# Reshaping a minibinder for a UspA family protein

Our target was a UspA family nucleotide-binding protein from Halobacteria: MYTDILIPTDGSQGAKAALEHSIEIASKWDATLHTLYVADARLARSGPLLETLRGEGRKAVRDVEVTGIQVGLAVVTEIVEGNPHEEILDYVTEYGIDIVIMGTTAGQVSTES

We began with this 94-residue minibinder: MKQIIIEIYVKDGNLTIRAIIIVDGEIIDENPVKVEFNDDIIIIDLKPKIKPKSKLSKKEILSIAISVGLEITEKLSKKYGVDPSLVIIVIKLQ

Predicted starting complex, target first:
Amino acid sequence: MYTDILIPTDGSQGAKAALEHSIEIASKWDATLHTLYVADARLARSGPLLETLRGEGRKAVRDVEVTGIQVGLAVVTEIVEGNPHEEILDYVTEYGIDIVIMGTTAGQVSTES
Amino acid sequence: MKQIIIEIYVKDGNLTIRAIIIVDGEIIDENPVKVEFNDDIIIIDLKPKIKPKSKLSKKEILSIAISVGLEITEKLSKKYGVDPSLVIIVIKLQ
Repeated sequence: MYTDILIPTDGSQGAKAALEHSIEIASKWDATLHTLYVADARLARSGPLLETLRGEGRKAVRDVEVTGIQVGLAVVTEIVEGNPHEEILDYVTEYGIDIVIMGTTAGQVSTES
Repeated sequence: MKQIIIEIYVKDGNLTIRAIIIVDGEIIDENPVKVEFNDDIIIIDLKPKIKPKSKLSKKEILSIAISVGLEITEKLSKKYGVDPSLVIIVIKLQ
């Protein structure tokens, strides 16, 4: 029985497929969707660049939030600064996440379907 | 010492993936990796089954699972030309 699902979002992915799969699983179990955007401190060494990443994070988590709410799911959103790997691990432990669903990219712009 | 060995091959027209996880010289997980196809999307389904005698924390188990999923994605990309953006990694921690 699954109750909490994490979708880590790095803002560069438009991971539509990962979100669609997450909604499928969450709907089956009536689970809470968690979306976490990590503003990677290794990529943003200045305040203006970090703020740009935070803006992208707000858009990314909002997309997940809107989509999840439209299908009747509870959605939790969070934006943090740090190392993506470490922040994902900490989030899973802190919130008792049952499933992590993540997409991958090699820095390429994904194509919308 | 942590070692991750990924074997990917085609048998009888089917893609087969095995992940072998070794910690301190002992194999702690060697189950076949479940792979699903949904249109053009490849779903790598990971459910770590850590033996009760394991000294690994939940964070270490998750870190290993993430590494396994990312390495599988990299090998699929290099060996078979799979677009990494079409791969989803699902880690079940129950």

Let's look first at the site. In the starting model, the binder's fifth strand ran alongside a target strand, with binder Ile89, Ile91 and Leu93 making backbone hydrogen bonds to target Met102, Val100 and Asp98. On one flank, the binder's first helix lay against the target helix carrying His85, Leu89 and Asp90. On the other, binder strands covered target Ala17, Ala18 and His21.

Every structure and effect here was computed by comparing predicted complexes, and none was measured. Each variant was built on the best design so far, which I'll call the working design, and judged against it. Residues belong to the binder unless I assign them to the target.

## Variant 1

We start with Thr73Phe + Ser85Asp + Ile91Asp. Helix residue Thr73 had rested on target Thr104, loop residue Ser85 had grazed it, and Ile91 had paired with target Val100.

The predicted verdict was strongly destabilizing for binding. No reliable pose emerged. Aspartate is a poor strand former and may have upset the pairing at position 91, though its effect could not be separated from the others.

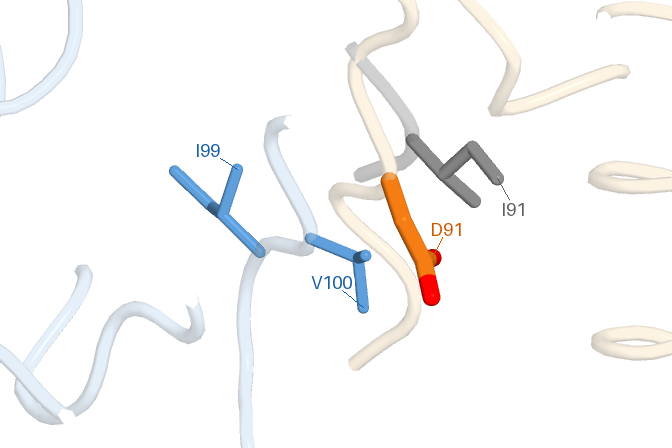
Ile91Asp laid onto the earlier pose near target Ile99 and Val100, with the old side chain gray, the new one orange and target residues blue. Here and below, any dashes link polar atoms that lie close in one sampled model; the discussion ignores those that don't recur across predictions.

## Variant 2

Next came Ile66Tyr + Ser85Ala + Ile88Val. Helix residue Ile66 had touched target His85 and Met102, Ser85 had grazed target Thr104, and strand residue Ile88 had covered target Ala17 and Ala18.

Following these replacements, the complex showed impaired predicted binding. Ala85 reached target Gln13 and Val88 added target His21, but Tyr66 kept only target Met102, and Ser63 lost its hydrogen bond to target His85. The bulky tyrosine may have unsettled the helix.

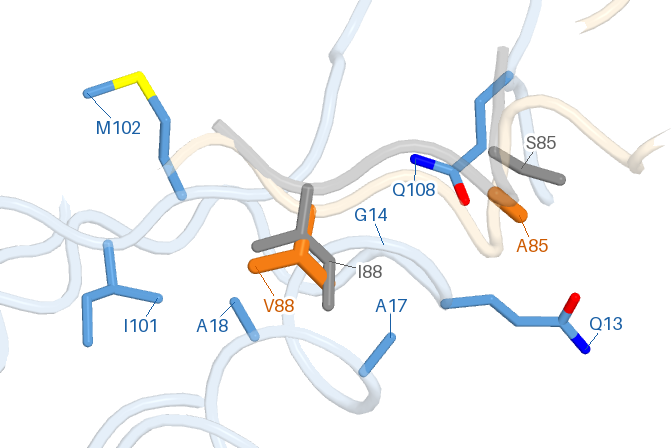
Ile88Val and Ser85Ala, with target Gln13, Ala17 and Ala18 among the residues drawn.

## Variant 3

Now take Ile43Thr + Val87His + Ile91Gln, all in strands. Ile43 had leaned on target His21, Val87 had skimmed target residues 102 to 104, and Ile91 had paired with target Val100.

Relative to the working design, this was predicted to be highly detrimental to binding. The binder could not be placed with confidence. Perhaps the sheet needed the hydrophobic packing that these more polar residues took away.

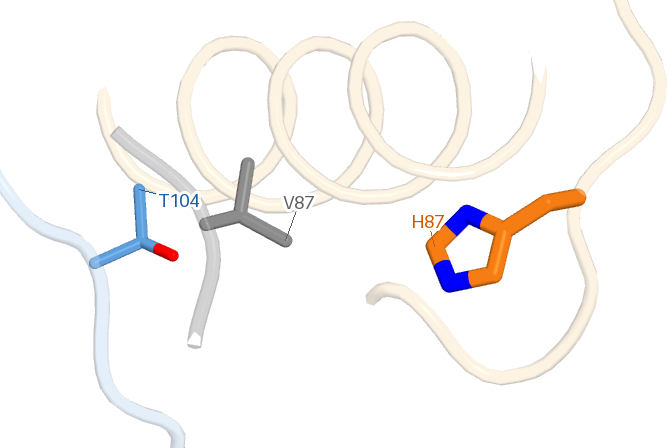
Val87His laid onto the earlier pose beside target Thr104.

## Variant 4

Before Thr73Val + Ile91Leu + Leu93Asp, Thr73 had contacted target Thr104, while Ile91 and Leu93 had bonded to the backbones of target Val100 and Asp98.

Predicted binding deteriorated. The pose shifted: Leu91 now paired with target Asp98, Asp93 had no lasting partner, and Val73 only brushed target Thr104. The strand seems to have slipped out of register, and new contacts from Ser85 and Leu86 did not compensate.

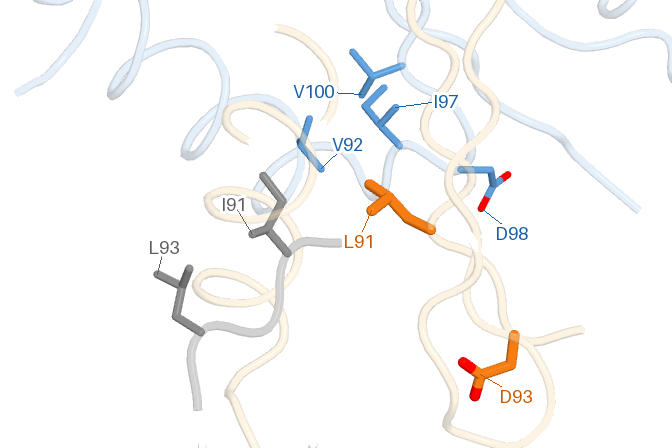
Ile91Leu and Leu93Asp near target Asp98 and Val100, with the old binder laid onto the new pose.

## Variant 5

Consider Lys59Val + Leu93Arg + Gln94His. Helix residue Lys59 had lain across target Leu89, Asp90 and Thr93, forming a salt bridge with the aspartate. In the tail, Leu93 had paired with target Asp98, and Gln94 had grazed target Met1, Tyr2 and Asp98.

The computed verdict was destabilizing for binding. Arg93 kept the pairing and added a hydrogen bond to target Ile97, but His94 had no steady contact and Val59 retained only target Leu89. Losing the salt bridge plausibly contributed.

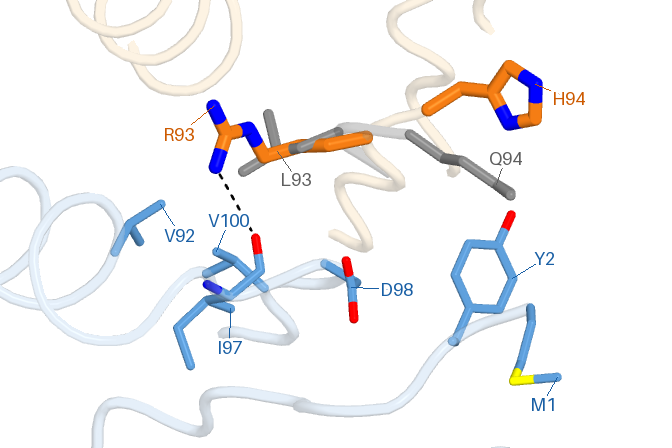
Leu93Arg and Gln94His among target residues including Tyr2, Val92, Ile97 and Asp98.

## Variant 6

Then came Asp29Ala + Ile88Val + Lys92Arg. Asp29, in the third strand, had no steady target contact. Ile88 had covered target Ala17 and Ala18, and Lys92 had rested against target Tyr2 and Ile99.

Following these replacements, the complex showed improved predicted binding, and this became the working design. Val88 still covered both alanines, Arg92 hydrogen-bonded to target Tyr2, and Lys58 gained a bond to the backbone of target Ile97. The new polar bonds may have helped, although no replacement was tested alone.

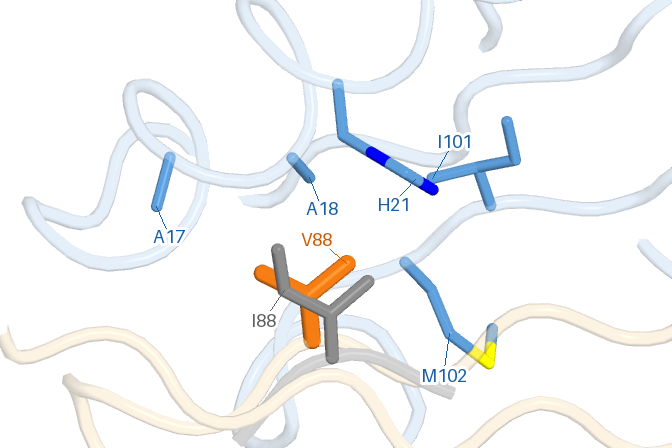
Ile88Val with target Ala17, Ala18, His21, Ile101 and Met102.

## Variant 7

Leu70Glu + Val88Ile + Arg92Lys reversed two of those changes. Helix residue Leu70 had touched target Thr104, Val88 had covered the two target alanines, and Arg92 had bonded to target Tyr2.

This set was predicted to be detrimental to binding. Ile88 kept the alanine contacts, but Lys92 merely lay against target Ile99, and Lys58 lost its hydrogen bond. Glu70 bonded to target His85 while Ser63 stopped doing so. That fitted a useful role for Arg92 without proving it.

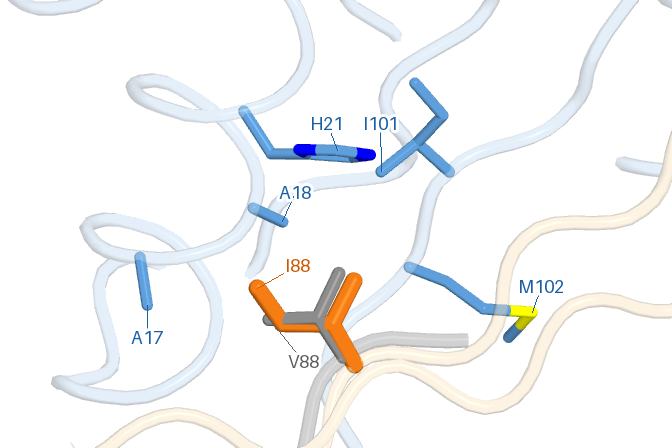
Val88Ile with target Ala17, Ala18, His21, Ile101 and Met102.

## Variant 8

In Ile66Leu + Leu70Ile + Ile89Gln, the old Ile66 had touched target Met102. Leu70 and Ile89 had both contacted target Thr104, and Ile89 had also paired with target Met102.

Modelled binding deteriorated. Leu66 and Gln89 preserved their positions' contacts, while Ile70 moved to target Gln108. Hydrogen bonds formed to target Thr104, but the one from Ser63 to target His85 disappeared. These mixed changes offered no clear explanation.

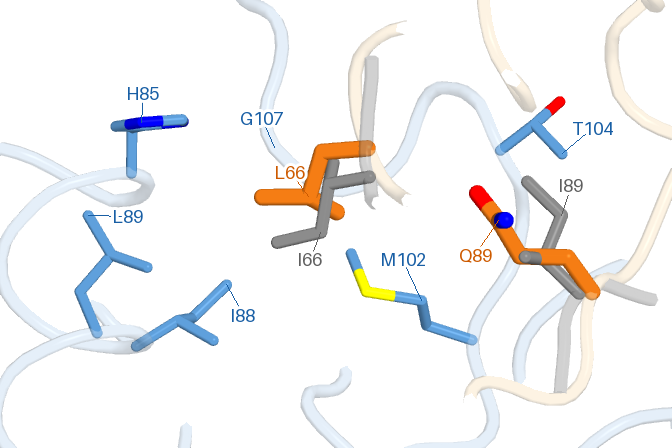
Ile89Gln and Ile66Leu near target residues including His85, Met102 and Thr104.

## Variant 9

Our next variant was Lys55Val + Glu74Lys + Leu86Asn. Lys55 and Leu86 sat in loops and Glu74 in the helix, none in steady contact with the target.

The predicted verdict was roughly neutral for binding, and the working design stayed. The new residues found no partners either, which probably explains the tolerance, although Ile89 lost its contact with target Thr104.

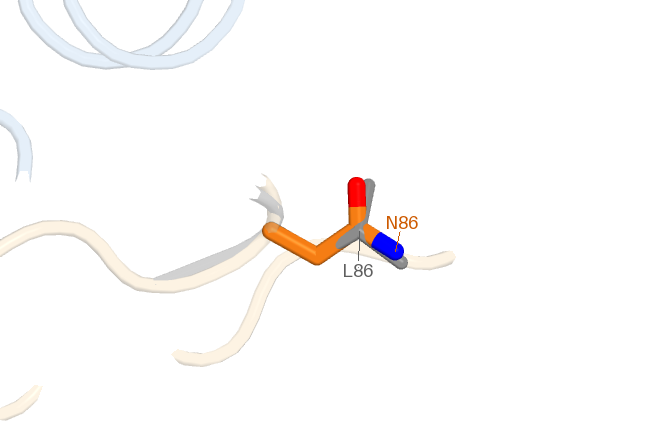
Leu86Asn, with no target residue close enough to draw.

## Variant 10

What about Ile43His + Lys59Phe + Leu93His? Ile43 had touched target His21, Lys59 had formed the salt bridge to target Asp90, and Leu93 had paired with target Asp98.

Following these replacements, the complex showed severely impaired predicted binding. There was no trustworthy pose to inspect. Phenylalanine cannot form a salt bridge, and rigid rings at three separate parts of the interface may have been hard to accommodate.

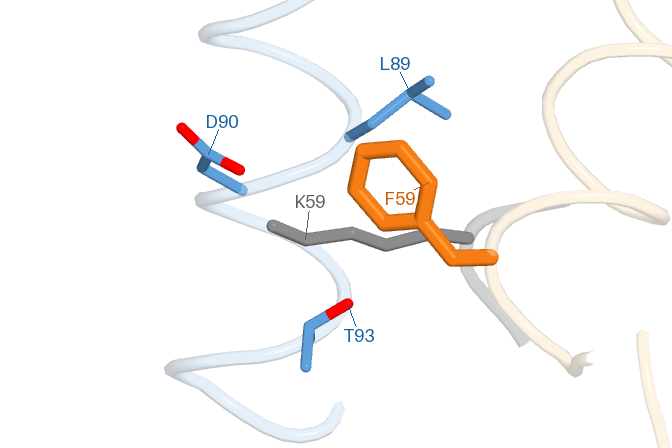
Lys59Phe with target Leu89, Asp90 and Thr93.

## Variant 11

Now consider Ile17Ala + Asn31Ile + Ser85Asp. Ile17 and Asn31, in the second and third strands, had no lasting target contact, and Ser85 had only skimmed target Gly14 and Thr104.

The combination was predicted to be beneficial for binding and became the working design. Ala17 and Ile31 of the binder remained out of contact, while Asp85 lightly brushed target Gln13, Gly14, Thr104 and Thr105. The contacts did not explain the gain; an effect on the binder's own fold was one possibility.

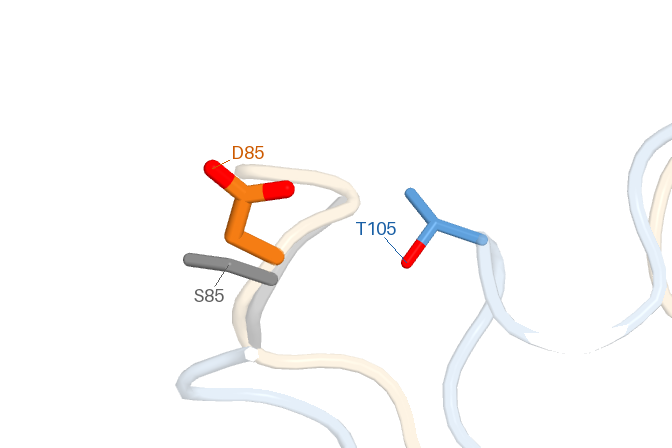
Ser85Asp beside target Thr105.

## Variant 12

Lys58Gly + Ser63Met + Ile66Asp fell entirely within the helix. Lys58 had touched target Val92 and bonded to target Ile97, Ser63 had bonded to target His85 and touched target Leu89, and Ile66 had met target Met102.

Predicted binding deteriorated sharply. Gly58 and Asp66 hardly reached the target, and Met63 lay against target His85 without a hydrogen bond. Removing both bonds while putting a charge beside methionine probably loosened this flank.

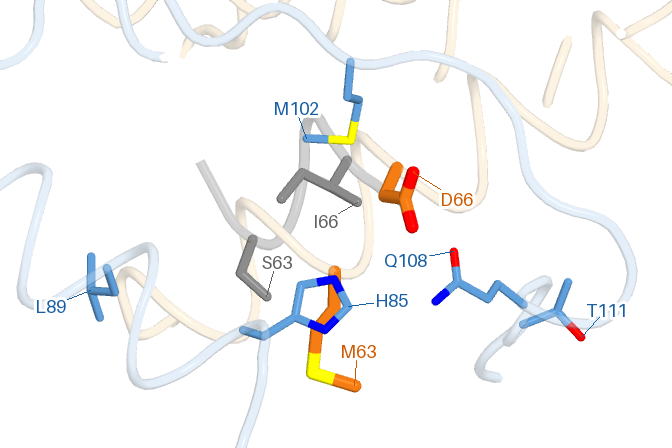
Ile66Asp and Ser63Met near target residues including His85, Leu89 and Met102.

## Variant 13

Before Ile41Asp + Asp85Thr + Val88Asn, strand residue Ile41 had grazed target Ala17, Asp85 had made only glancing contacts, and Val88 had covered target Ala17 and Ala18.

The computed verdict was destabilizing for binding. Asp41 gained a hydrogen bond to target His21, Thr85 brushed target Thr104, and Asn88 stayed on the alanines. Their methyl groups offer an amide no bonding partner, so burying asparagine there may have been costly.

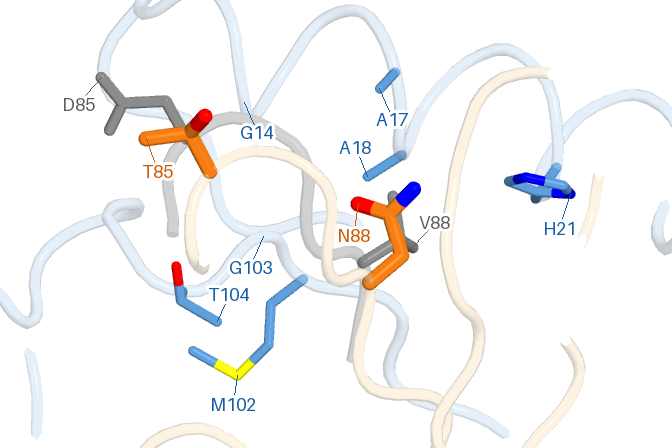
Val88Asn and Asp85Thr near target residues including Ala17, Ala18 and Thr104.

## Variant 14

Val90Ile + Arg92Asn + Leu93Tyr returned us to the fifth strand and tail. Val90 had rested on target Ile101, Arg92 had bonded to target Tyr2, and Leu93 had paired with target Asp98.

Afterwards, the complex showed greatly impaired predicted binding. Ile90 added target His21 and Ile99, and Asn92 still bonded to target Tyr2. However, Tyr93 lay on target Val92 without the backbone pairing, and Gln94 lost its hold on target Asp98. A loosened tail may have outweighed the added packing.

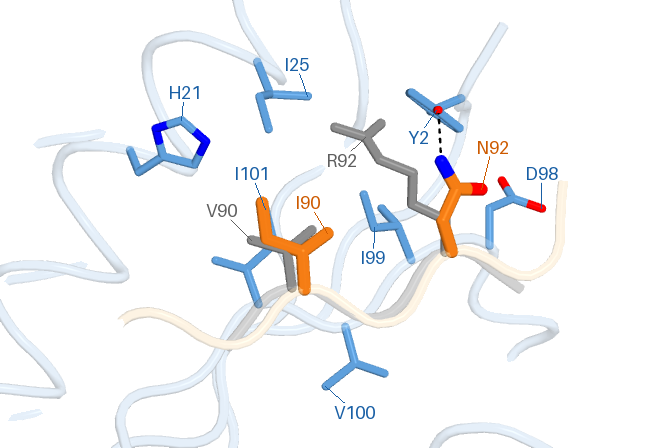
Val90Ile and Arg92Asn near target residues including Tyr2, His21, Ile99 and Ile101.

## Variant 15

Next was Ile43Ser + Val90Lys + Leu93Asn. Ile43 had leaned on target His21, Val90 had met target Ile101, and Leu93 had paired with target Asp98.

This was predicted to be highly detrimental to binding. Asn93 kept its pairing and added a bond to target Ile97, but Ser43 scarcely reached target His21. Lys90 lay against target His21, Ile99 and Ile101, a largely nonpolar patch that likely suited its charge poorly.

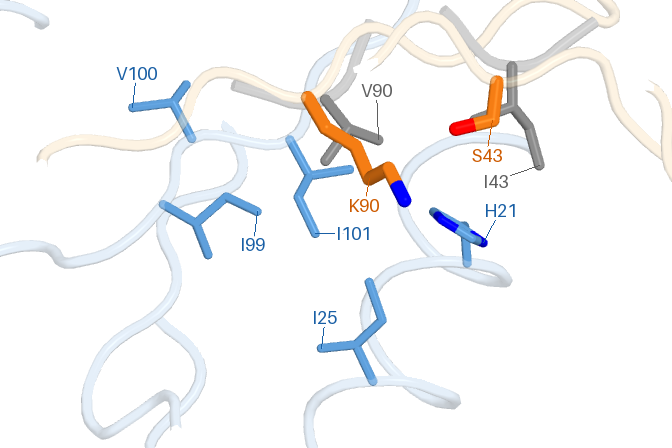
Val90Lys and Ile43Ser with target His21, Ile25, Ile99, Val100 and Ile101.

## Variant 16

Take Lys59His + Ile66Asn + Gln94Arg. Lys59 had touched target Leu89 and bridged to target Asp90, Ile66 had met target Met102, and Gln94 had contacted target Tyr2 and bonded to target Asp98.

Modelled binding deteriorated greatly. Arg94 made a salt bridge to target Asp98 and bonds to target Met1 and Tyr2. But His59 traded its salt bridge for a bond to the backbone of target Leu89, Asn66 made only glancing contacts, and Ser63 disengaged. Gains at the tail apparently could not offset losses along the helix.

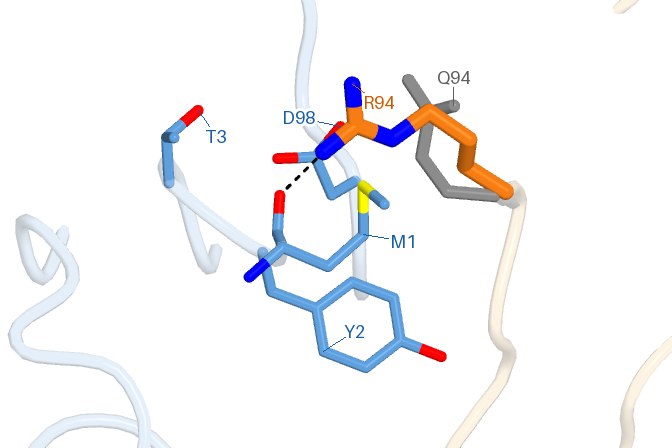
Gln94Arg with target Met1, Tyr2, Thr3 and Asp98.

## Variant 17

Before Lys58Arg + Ile66Leu + Asp85Tyr, Lys58 had touched target Val92 and bonded to target Ile97, Ile66 had rested on target Met102, and Asp85 had skimmed the site's edge.

The predicted verdict was destabilizing for binding. Arg58 kept the bond and added a salt bridge to target Asp98, but left target Val92. Leu66 and Tyr85 only brushed the target. Poorer helix packing may have cost more than the charge pair returned.

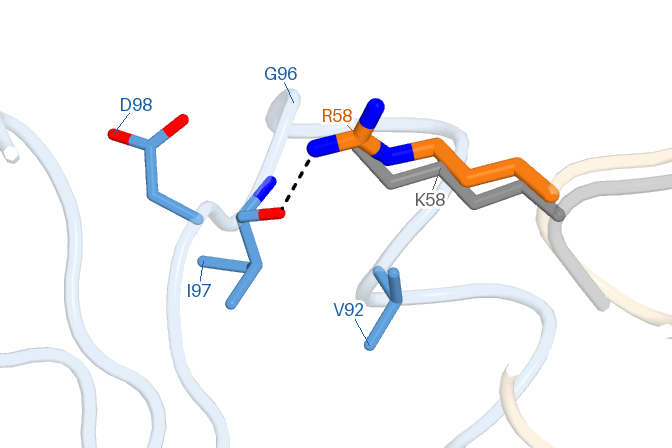
Lys58Arg with target Val92, Gly96, Ile97 and Asp98.

## Variant 18

Val10Ile + Glu30Lys + Ile43Pro altered three strands. Val10 and Glu30 had no steady target contact, while Ile43 had leaned on target His21.

Following these replacements, the complex showed impaired predicted binding. None of the new residues held a target contact. Ile5 moved onto target His21, and Ile66 lost target Met102. Proline lacks a backbone amide hydrogen and may have distorted the fourth strand.

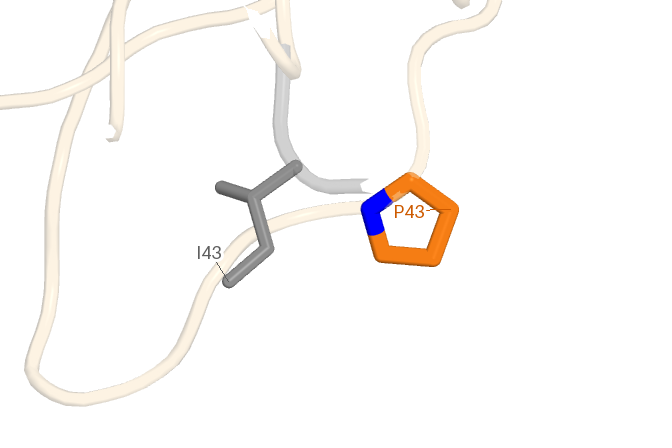
Ile43Pro, with the old binder laid onto the new pose and no target residue close enough to draw.

## The resulting design and its lessons

The best design overall was variant 11, carrying Asp29Ala + Ile88Val + Lys92Arg together with Ile17Ala + Asn31Ile + Ser85Asp. Its predicted binding was far better than the starting design's, and its interface was modelled with confidence.

Here is its sequence: MKQIIIEIYVKDGNLTARAIIIVDGEIIAEIPVKVEFNDDIIIIDLKPKIKPKSKLSKKEILSIAISVGLEITEKLSKKYGVDPDLVVIVIRLQ

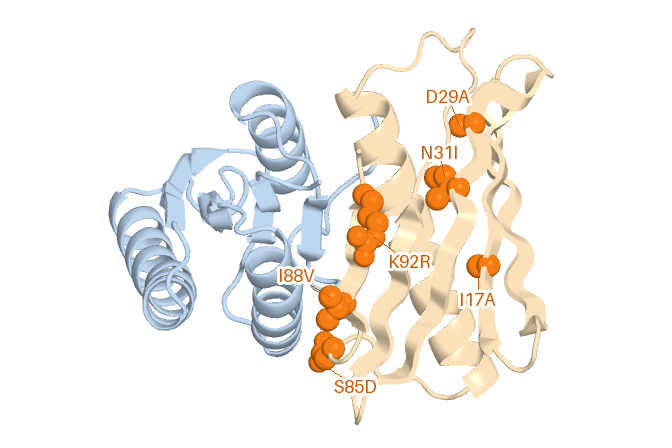
The whole final complex, with the target pale blue, the binder pale orange and side chains that differ from the start as orange spheres.

So what did this target want? Because replacements came in groups, the advice for each position is an inference. The predictions favored a strand held in register, with binder positions 89, 91 and 93 pairing to target Met102, Val100 and Asp98, and carrying isoleucine, isoleucine and leucine. They favored compact nonpolar residues alongside: Val88 over the target alanines, Val90 on target Ile101 and Ile43 on target His21. Polar Arg92 and Gln94 suited target Tyr2 and Asp98.

Along the helix, they favored Lys58 bonding to the target backbone, Lys59 bridging to target Asp90, a small Ser63 bonding to target His85, and hydrophobic Leu62 and Ile66. They disfavored variants with polar or charged residues at 43, 66, 88, 90 or 91, proline at 43, or any replacement of Lys59, Ile66 or Leu93, even when new contacts appeared elsewhere.